The target is the minor capsid protein.

Target sequence: MAGQLDTVLKNVAKQVVSQLGNALDSSIIYTRKGISSYDTDSGEYITIDTTYEIKVPIEFVQSSEESGFQENIARLYITPDLIGDSQPLLQDEITLTFSGSTRGAKITDIRTLKGAQEYLFRIDVIF

Starting minibinder: SSSSEEERREKREKIMKEFVEAPKVMEKIIKVEQSPESDREELKKLIKDFKEIIERLIKLIEN

This is the structural model for those sequences.
Amino acid sequence: MAGQLDTVLKNVAKQVVSQLGNALDSSIIYTRKGISSYDTDSGEYITIDTTYEIKVPIEFVQSSEESGFQENIARLYITPDLIGDSQPLLQDEITLTFSGSTRGAKITDIRTLKGAQEYLFRIDVIF
Amino acid sequence: SSSSEEERREKREKIMKEFVEAPKVMEKIIKVEQSPESDREELKKLIKDFKEIIERLIKLIEN
């Protein structure tokens, strides 16, 4: 019983995020930084980053009532399959794409909706 | 035309407004389901609410 609900929630999140990302034409570049490893072919240490170019819903959030400050805050909704069935890390890098223009963003918060499996990551960024 | 662009913006806003409610309901479903004294009637209501949100979203996307 719990396994069936768990699977349904996971699958619905996957479908909805994909459909919304496409329908809203909202995309990001998600980068997982590699670690340094020795490459026997070159004889040098190298790092290989993993990038995911994905379409996901983006919620632009207004800053708090603190006067004098405007923070550019966005909330991203990402399912695990979109980032290689991995979990987001605070050091991961995100680039937001706006109608042919790009903005670097820094992850400030990660919230995971899960039961037995992870269904959805809610990632807050500043940009 | 500017009318067409305004229609697209209104559609995107409506879709996003509906969508942000879905994770909130999902979180409630998870909490109720994980409760030792799981309330079956509350769980049924939340699942119904979730399905209705998803149905409205699909309609908005298809139009």
């Amino acid at each position: 019983m719990a396994g069936q609900l768990d699977t349904v929630l996971k699958n619905v999140a996957k479908q909805v995020v994909s459909q919304l990302g496409n329908a809203l034409d909202s995309s990001i570049i998600y980068t997982r930084k590699g670690i340094s490893s020795y490459d026997t072919d070159s004889g040098e240490y190298i790092t290989i980053d993993t990038t995911y170019e994905i379409k996901v819903p983006i919620e632009f959030v207004q800053s708090s009532e603190e006067s004098g400050f405007q923070e550019n805050i966005a909330r991203l909704y990402i399912t695990p399959d979109l980032i290689g069935d991995s979990q987001p890390l605070l050091q991961d890098e995100i680039t937001l794409t706006f109608s042919g223009s790009t903005r670097g963003a820094k992850i400030t918060d990660i919230r995971t909706l899960k039961g037995a499996q992870e269904y959805l990551f809610r990632i807050d960024v500043i940009f | 035309s500017s009318s067409s662009e305004e229609e697209r913006r209104e559609k995107r806003e409506k879709i996003m407004k509906e969508f942000v409610e879905a994770p909130k309901v999902m979180e409630k479903i998870i909490k109720v389901e994980q409760s030792p004294e799981s309330d079956r009637e509350e769980l049924k209501k939340l699942i119904k609410d979730f399905k209705e949100i998803i149905e409205r979203l699909i309609k908005l996307i298809e139009n």

Nothing here was measured at the bench: the structures and all effects on binding are computed predictions.

## Mutant 1: R40M

R40M was predicted to weaken binding relative to the parent, the best design so far, which at this point was the starting sequence. Binder R40, in helix 2, made no lasting contact with the target, yet with methionine there the binder could no longer be placed reliably. The contacts did not explain this, and the edit was dropped.

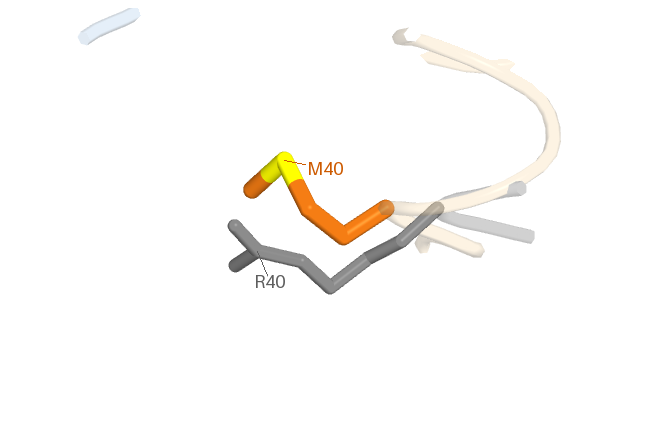
R40M, with no target residue near enough to draw; close-ups show the old side chain in gray, the new one in orange and target residues in blue. Dashes in these pictures mark polar contacts in a single prediction; the text counts only contacts that most of the models share.

## Mutant 2: E27L

The E27L mutant was expected to be a weaker binder than the parent. E27, in the binder's helix 1, had formed a salt bridge with target R111. Leucine is uncharged and cannot pair with arginine, which may be why the mutant's position on the target became uncertain.

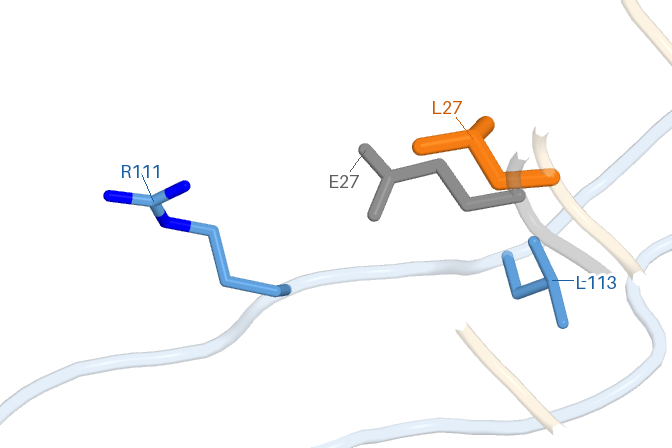
E27L beside target R111 and L113.

## Mutant 3: F50M

Replacing F50 with methionine was predicted to be deleterious. From binder helix 2, the phenylalanine had rested against L9 and V12 in the target's helical N-terminal stretch. Methionine is also hydrophobic, but it is flexible and lacks a broad, flat face. No convincing complex emerged, suggesting that hydrophobicity alone was not enough here.

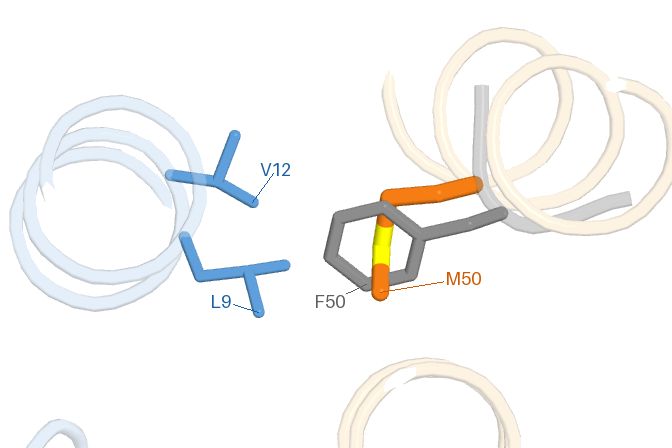
F50M with target L9 and V12.

## Mutant 4: F50I

F50I, at the same binder position, was predicted to weaken binding. Isoleucine is shorter than phenylalanine and branches close to the backbone, so it might not span target L9 and V12 as the ring had. The docking was again unresolved. With both a flexible and a branched replacement faring worse, the ring's size and shape seemed to matter, and F50 stayed.

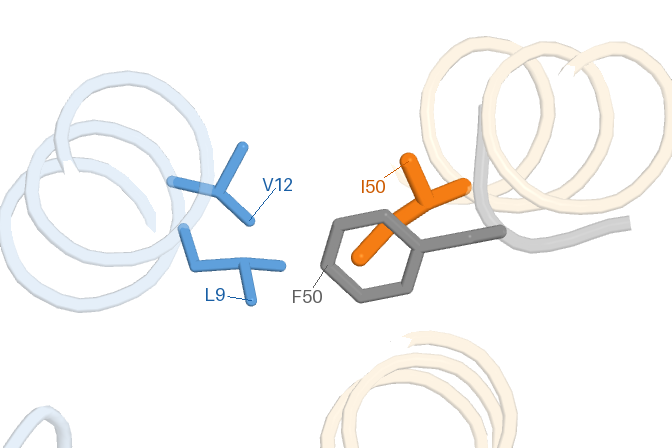
F50I with target L9 and V12.

## Mutant 5: R12E

With R12E, the design was expected to be a much weaker binder. R12, early in binder helix 1, had lain against target L24, a reminder that arginine's long aliphatic stem can cover a hydrophobic residue. Glutamate shortens that stem and reverses the charge. Either change could have contributed, but the mutant gave no trustworthy arrangement from which to tell.

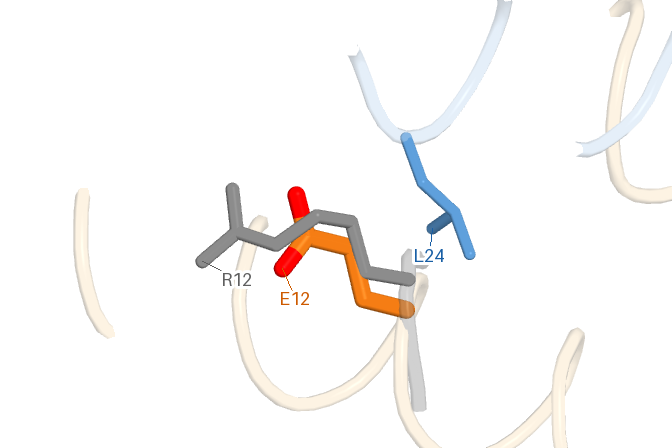
R12E next to target L24.

## Mutant 6: E27K

E27K was predicted to be strongly deleterious. It put a positive charge where the binder's glutamate had paired with target R111, already close to the binder's positive K31, and no well-defined binding mode remained. Leucine had merely removed the attraction, whereas lysine could add repulsion, which would account for the larger penalty.

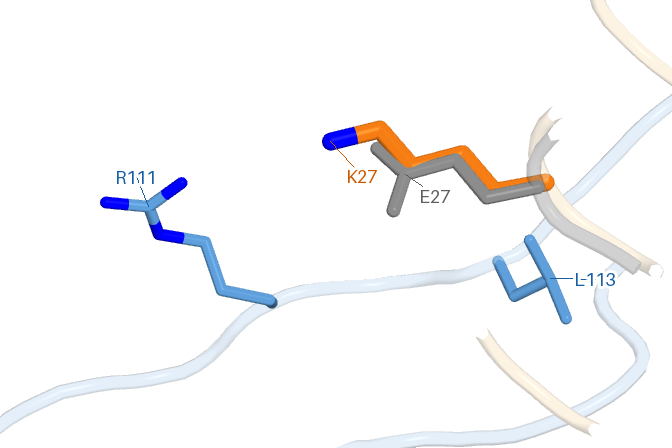
E27K beside target R111 and L113.

## Mutant 7: D49E

D49E was predicted to strengthen binding greatly, and this mutant became the parent. Neither the aspartate nor the glutamate, in binder helix 2, held a persistent contact with the target, so the interface offered no direct explanation. Glutamate keeps the charge and generally suits a helix better than aspartate. It may have steadied the helix that presents F50 and I54 to the target.

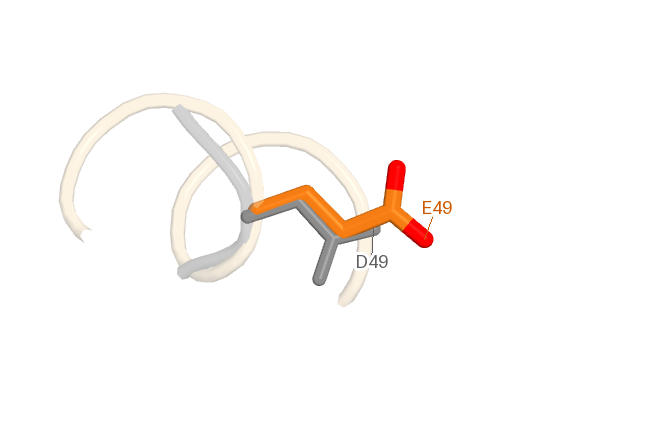
D49E, with no target residue close enough to be drawn.

## Mutant 8: S38M

Against the new parent, S38M was predicted to weaken binding sharply. Position 38 lies in the loop between the binder's helices, and neither side chain engaged the target consistently. Farther away, binder L57 lost its contact with target L20. Exchanging a small polar loop residue for a larger hydrophobic one might have shifted the helices, though the link was unclear. Serine was kept.

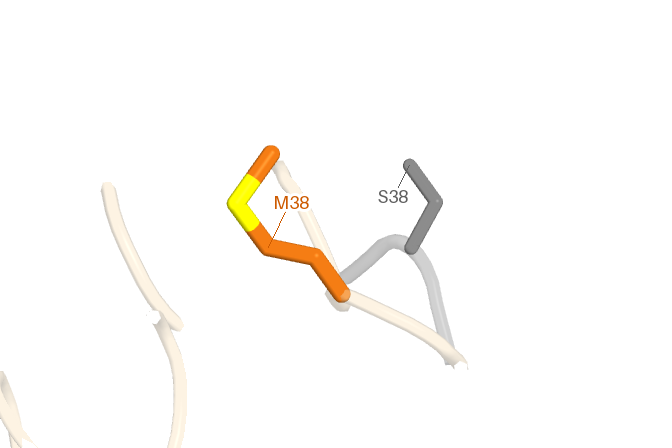
S38M, shown without target residues because none lies close enough.

## Mutant 9: I29L

The I29L mutant was expected to be a far weaker binder. I29, in binder helix 1, had only grazed target L5 and L9, and leucine grazed L9 alone. In helix 2, I54 also came away from target V16. The local change was small for so large an effect, so the branching of isoleucine may have mattered more for how the binder's helices fitted together.

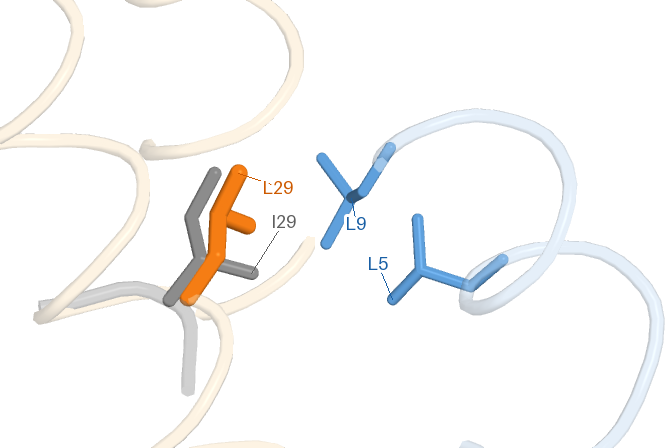
I29L near target L5 and L9.

## Mutant 10: I30V

I30V was predicted to be highly deleterious. In the parent, I30 reached from binder helix 1 to target M1 and to the strand residues L113, K114 and Y119. Valine, one carbon smaller, retained only Y119. Binder E27 picked up a contact with L113, but L57 lost target L20. In this background the smaller side chain apparently left the patch underfilled, and the edit was set aside.

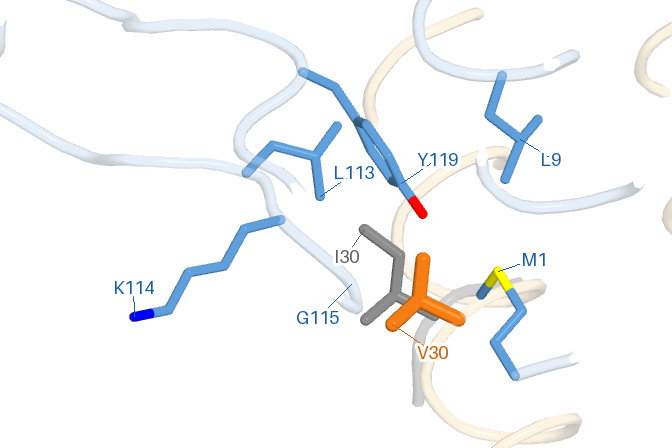
I30V among target M1, L9, L113, K114, G115 and Y119.

## Mutant 11: E27K, I30V, E33K and F50Y

Together, E27K, I30V, E33K and F50Y were predicted to weaken binding severely. In the parent, E27 paired with target R111, I30 covered the patch around L113 and Y119, and F50 touched V12. Binder E33 lay against target M1 and L5 and hydrogen-bonded to the backbone of A2.

The mutant could not be docked with any certainty. The lysines replaced negative charges with positive ones, and tyrosine added a hydroxyl at a hydrophobic contact. E27K and I30V had each been unfavorable alone, so the separate effects of E33K and F50Y remained unknown.

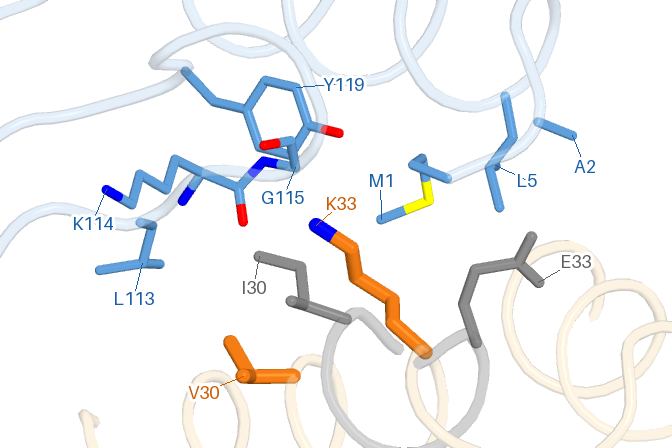
I30V and E33K, with the mutant laid onto the parent's pose, near target M1, A2, L5, L113, K114, G115 and Y119.

## Mutant 12: I47L

On its own, I47L was predicted to be deleterious. Both side chains, in binder helix 2, just brushed target L5. The differences lay elsewhere: binder E33 gained packing against target A2, while I54 lost V16 and L57 lost L20. The altered branching may have eased helix 2 away from the target's helical surface. The parent stood.

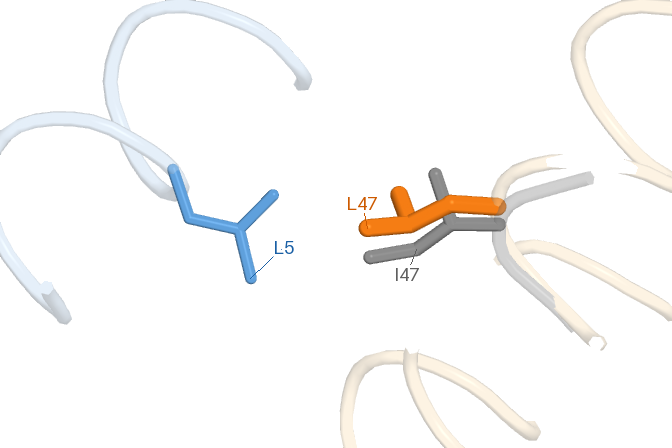
I47L near target L5.

## Mutant 13: M16L, F19L, Q34H and L57W

The mutant combining M16L, F19L, Q34H and L57W was expected to be a much weaker binder. Binder M16 had sat against target L24, P57 and E59, while F19 bridged the helical V16 and L20 to P57 and Y77. Binder L57 had also touched L20, and Q34 only skimmed target K114 and G115.

No dependable model of the complex was obtained. The leucines could have lost reach, or the tryptophan could have crowded L20, but no single edit could be blamed, and none was kept.

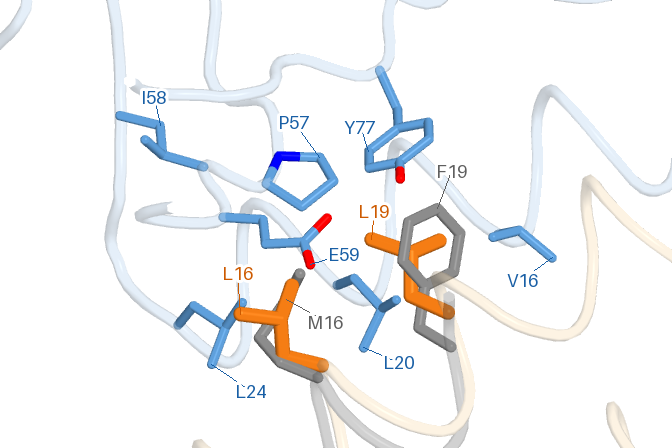
F19L and M16L with target V16, L20, L24, P57, I58, E59 and Y77.

## Mutant 14: I58F

I58F was predicted to be beneficial, and it joined D49E in the parent. I58, toward the end of binder helix 2, had made only a glancing contact with target Q19. Phenylalanine lay against Q15, V16 and Q19, and binder I47 also settled onto target L5. The larger ring probably covered helical surface that isoleucine could not reach, including the nonpolar stems of the glutamines.

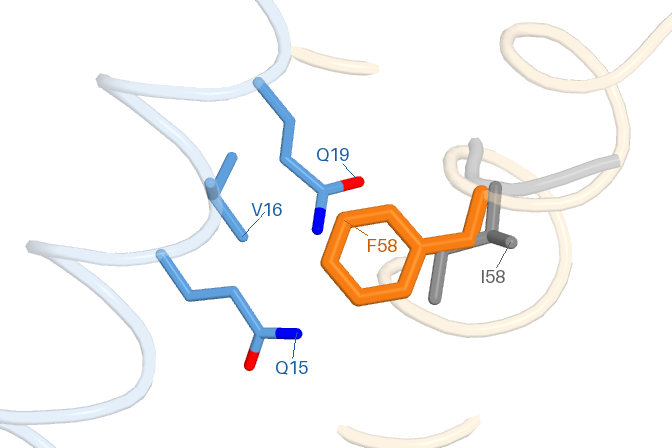
I58F against target Q15, V16 and Q19.

## Mutant 15: V20I, P23V, I30V and I47L

The combination of V20I, P23V, I30V and I47L was predicted to strengthen binding, and all four edits were carried forward. In binder helix 1, I20 kept the contact with target E59, V23 kept L120 but gave up Y77, and V30 kept L113 and Y119 but gave up K114. In helix 2, L47 touched target L5 more lightly than I47 had.

Elsewhere, binder R12 gained a hydrogen bond to the backbone of target L24, and F19 extended to V17. The E27 salt bridge with R111 disappeared, as did the contact of I54 with V16.

Replacing a proline within helix 1 could have relaxed a kink and reseated the binder, but no mutant isolated P23V. Notably, I30V and I47L had each been unfavorable alone in an earlier parent, so their effects either depended on context or were outweighed here.

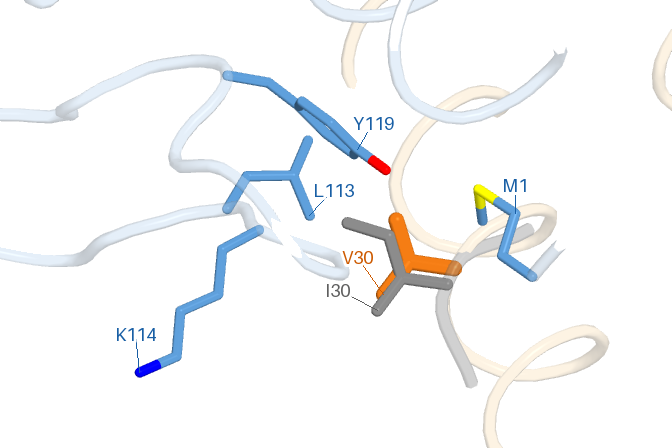
I30V with target M1, L113, K114 and Y119.

## Mutant 16: F19Y

Adding a hydroxyl through F19Y was predicted to weaken binding markedly. The tyrosine, in binder helix 1, still met target V16, L20, P57 and Y77, but lost V17. In this largely nonpolar site, the hydroxyl probably cost room and had to shed water without gaining a hydrogen-bond partner. Phenylalanine remained.

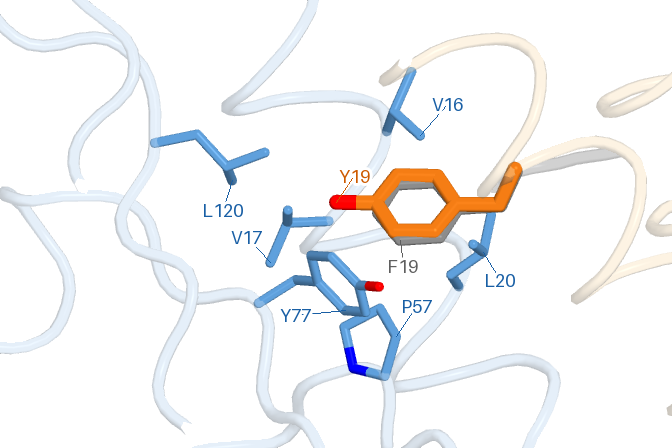
F19Y among target V16, V17, L20, P57, Y77 and L120.

## Mutant 17: E33M

E33M was predicted to be roughly neutral. E33, late in binder helix 1, had rested on target M1, whereas methionine lay against L5 and L9. A hydrophobic side chain suits those leucines, but one contact was apparently traded for others of similar value, and the parent was retained.

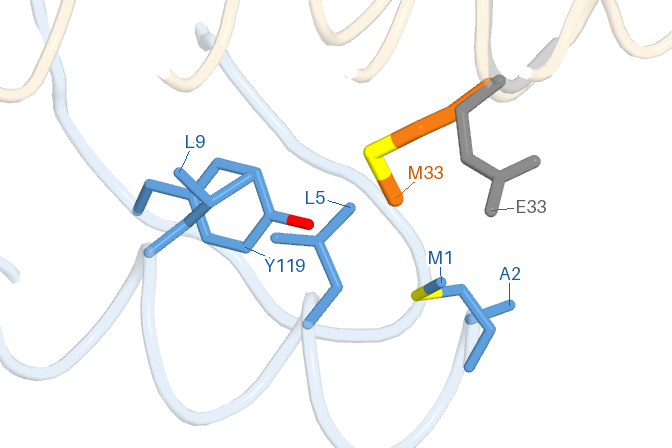
E33M near target M1, A2, L5, L9 and Y119.

## The best design and what the target wants

The best design was mutant 15, carrying V20I, P23V, I30V, I47L, D49E and I58F. It had a confidently modelled interface and was expected to be a far stronger binder than the starting design.

Final sequence: SSSSEEERREKREKIMKEFIEAVKVMEKIVKVEQSPESDREELKKLLKEFKEIIERLFKLIEN

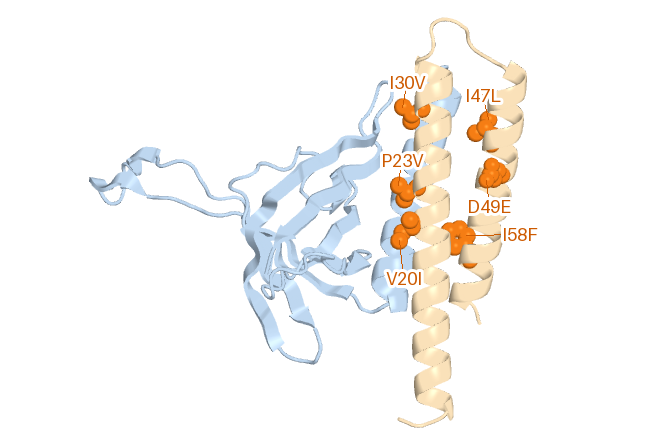
The whole final complex, with the target in pale blue, the binder in pale orange and side chains that differ from the start as orange spheres.

The predictions favored hydrophobic coverage of the target's helical stretch from L9 to L24 and the adjoining strands. Phenylalanine suited three binder positions: 19, between target V16, V17, L20, P57 and Y77; 50, over L9 and V12; and 58, along Q15, V16 and Q19. Binder I15, M16, I54, L57 and I61 filled in around these rings, while I20 met target E59, and V23, M26 and V30 covered L120, L113 and Y119.

Among charged binder residues, the predictions favored arginine at 12, for target L24 and its backbone, and glutamate at 27, although the salt bridge to R111 was absent from the best design. Glutamate was also preferred at 49, away from the interface, while position 33 accepted glutamate or methionine.

The changes to avoid were a hydroxyl on F19, methionine or isoleucine at 50, charge reversal at 12 or 27, and leucine at 27. Binder I29, S38 and R40 were best left as they were despite little or no target contact, and V30 and L47 were supported only as part of the combination that introduced them.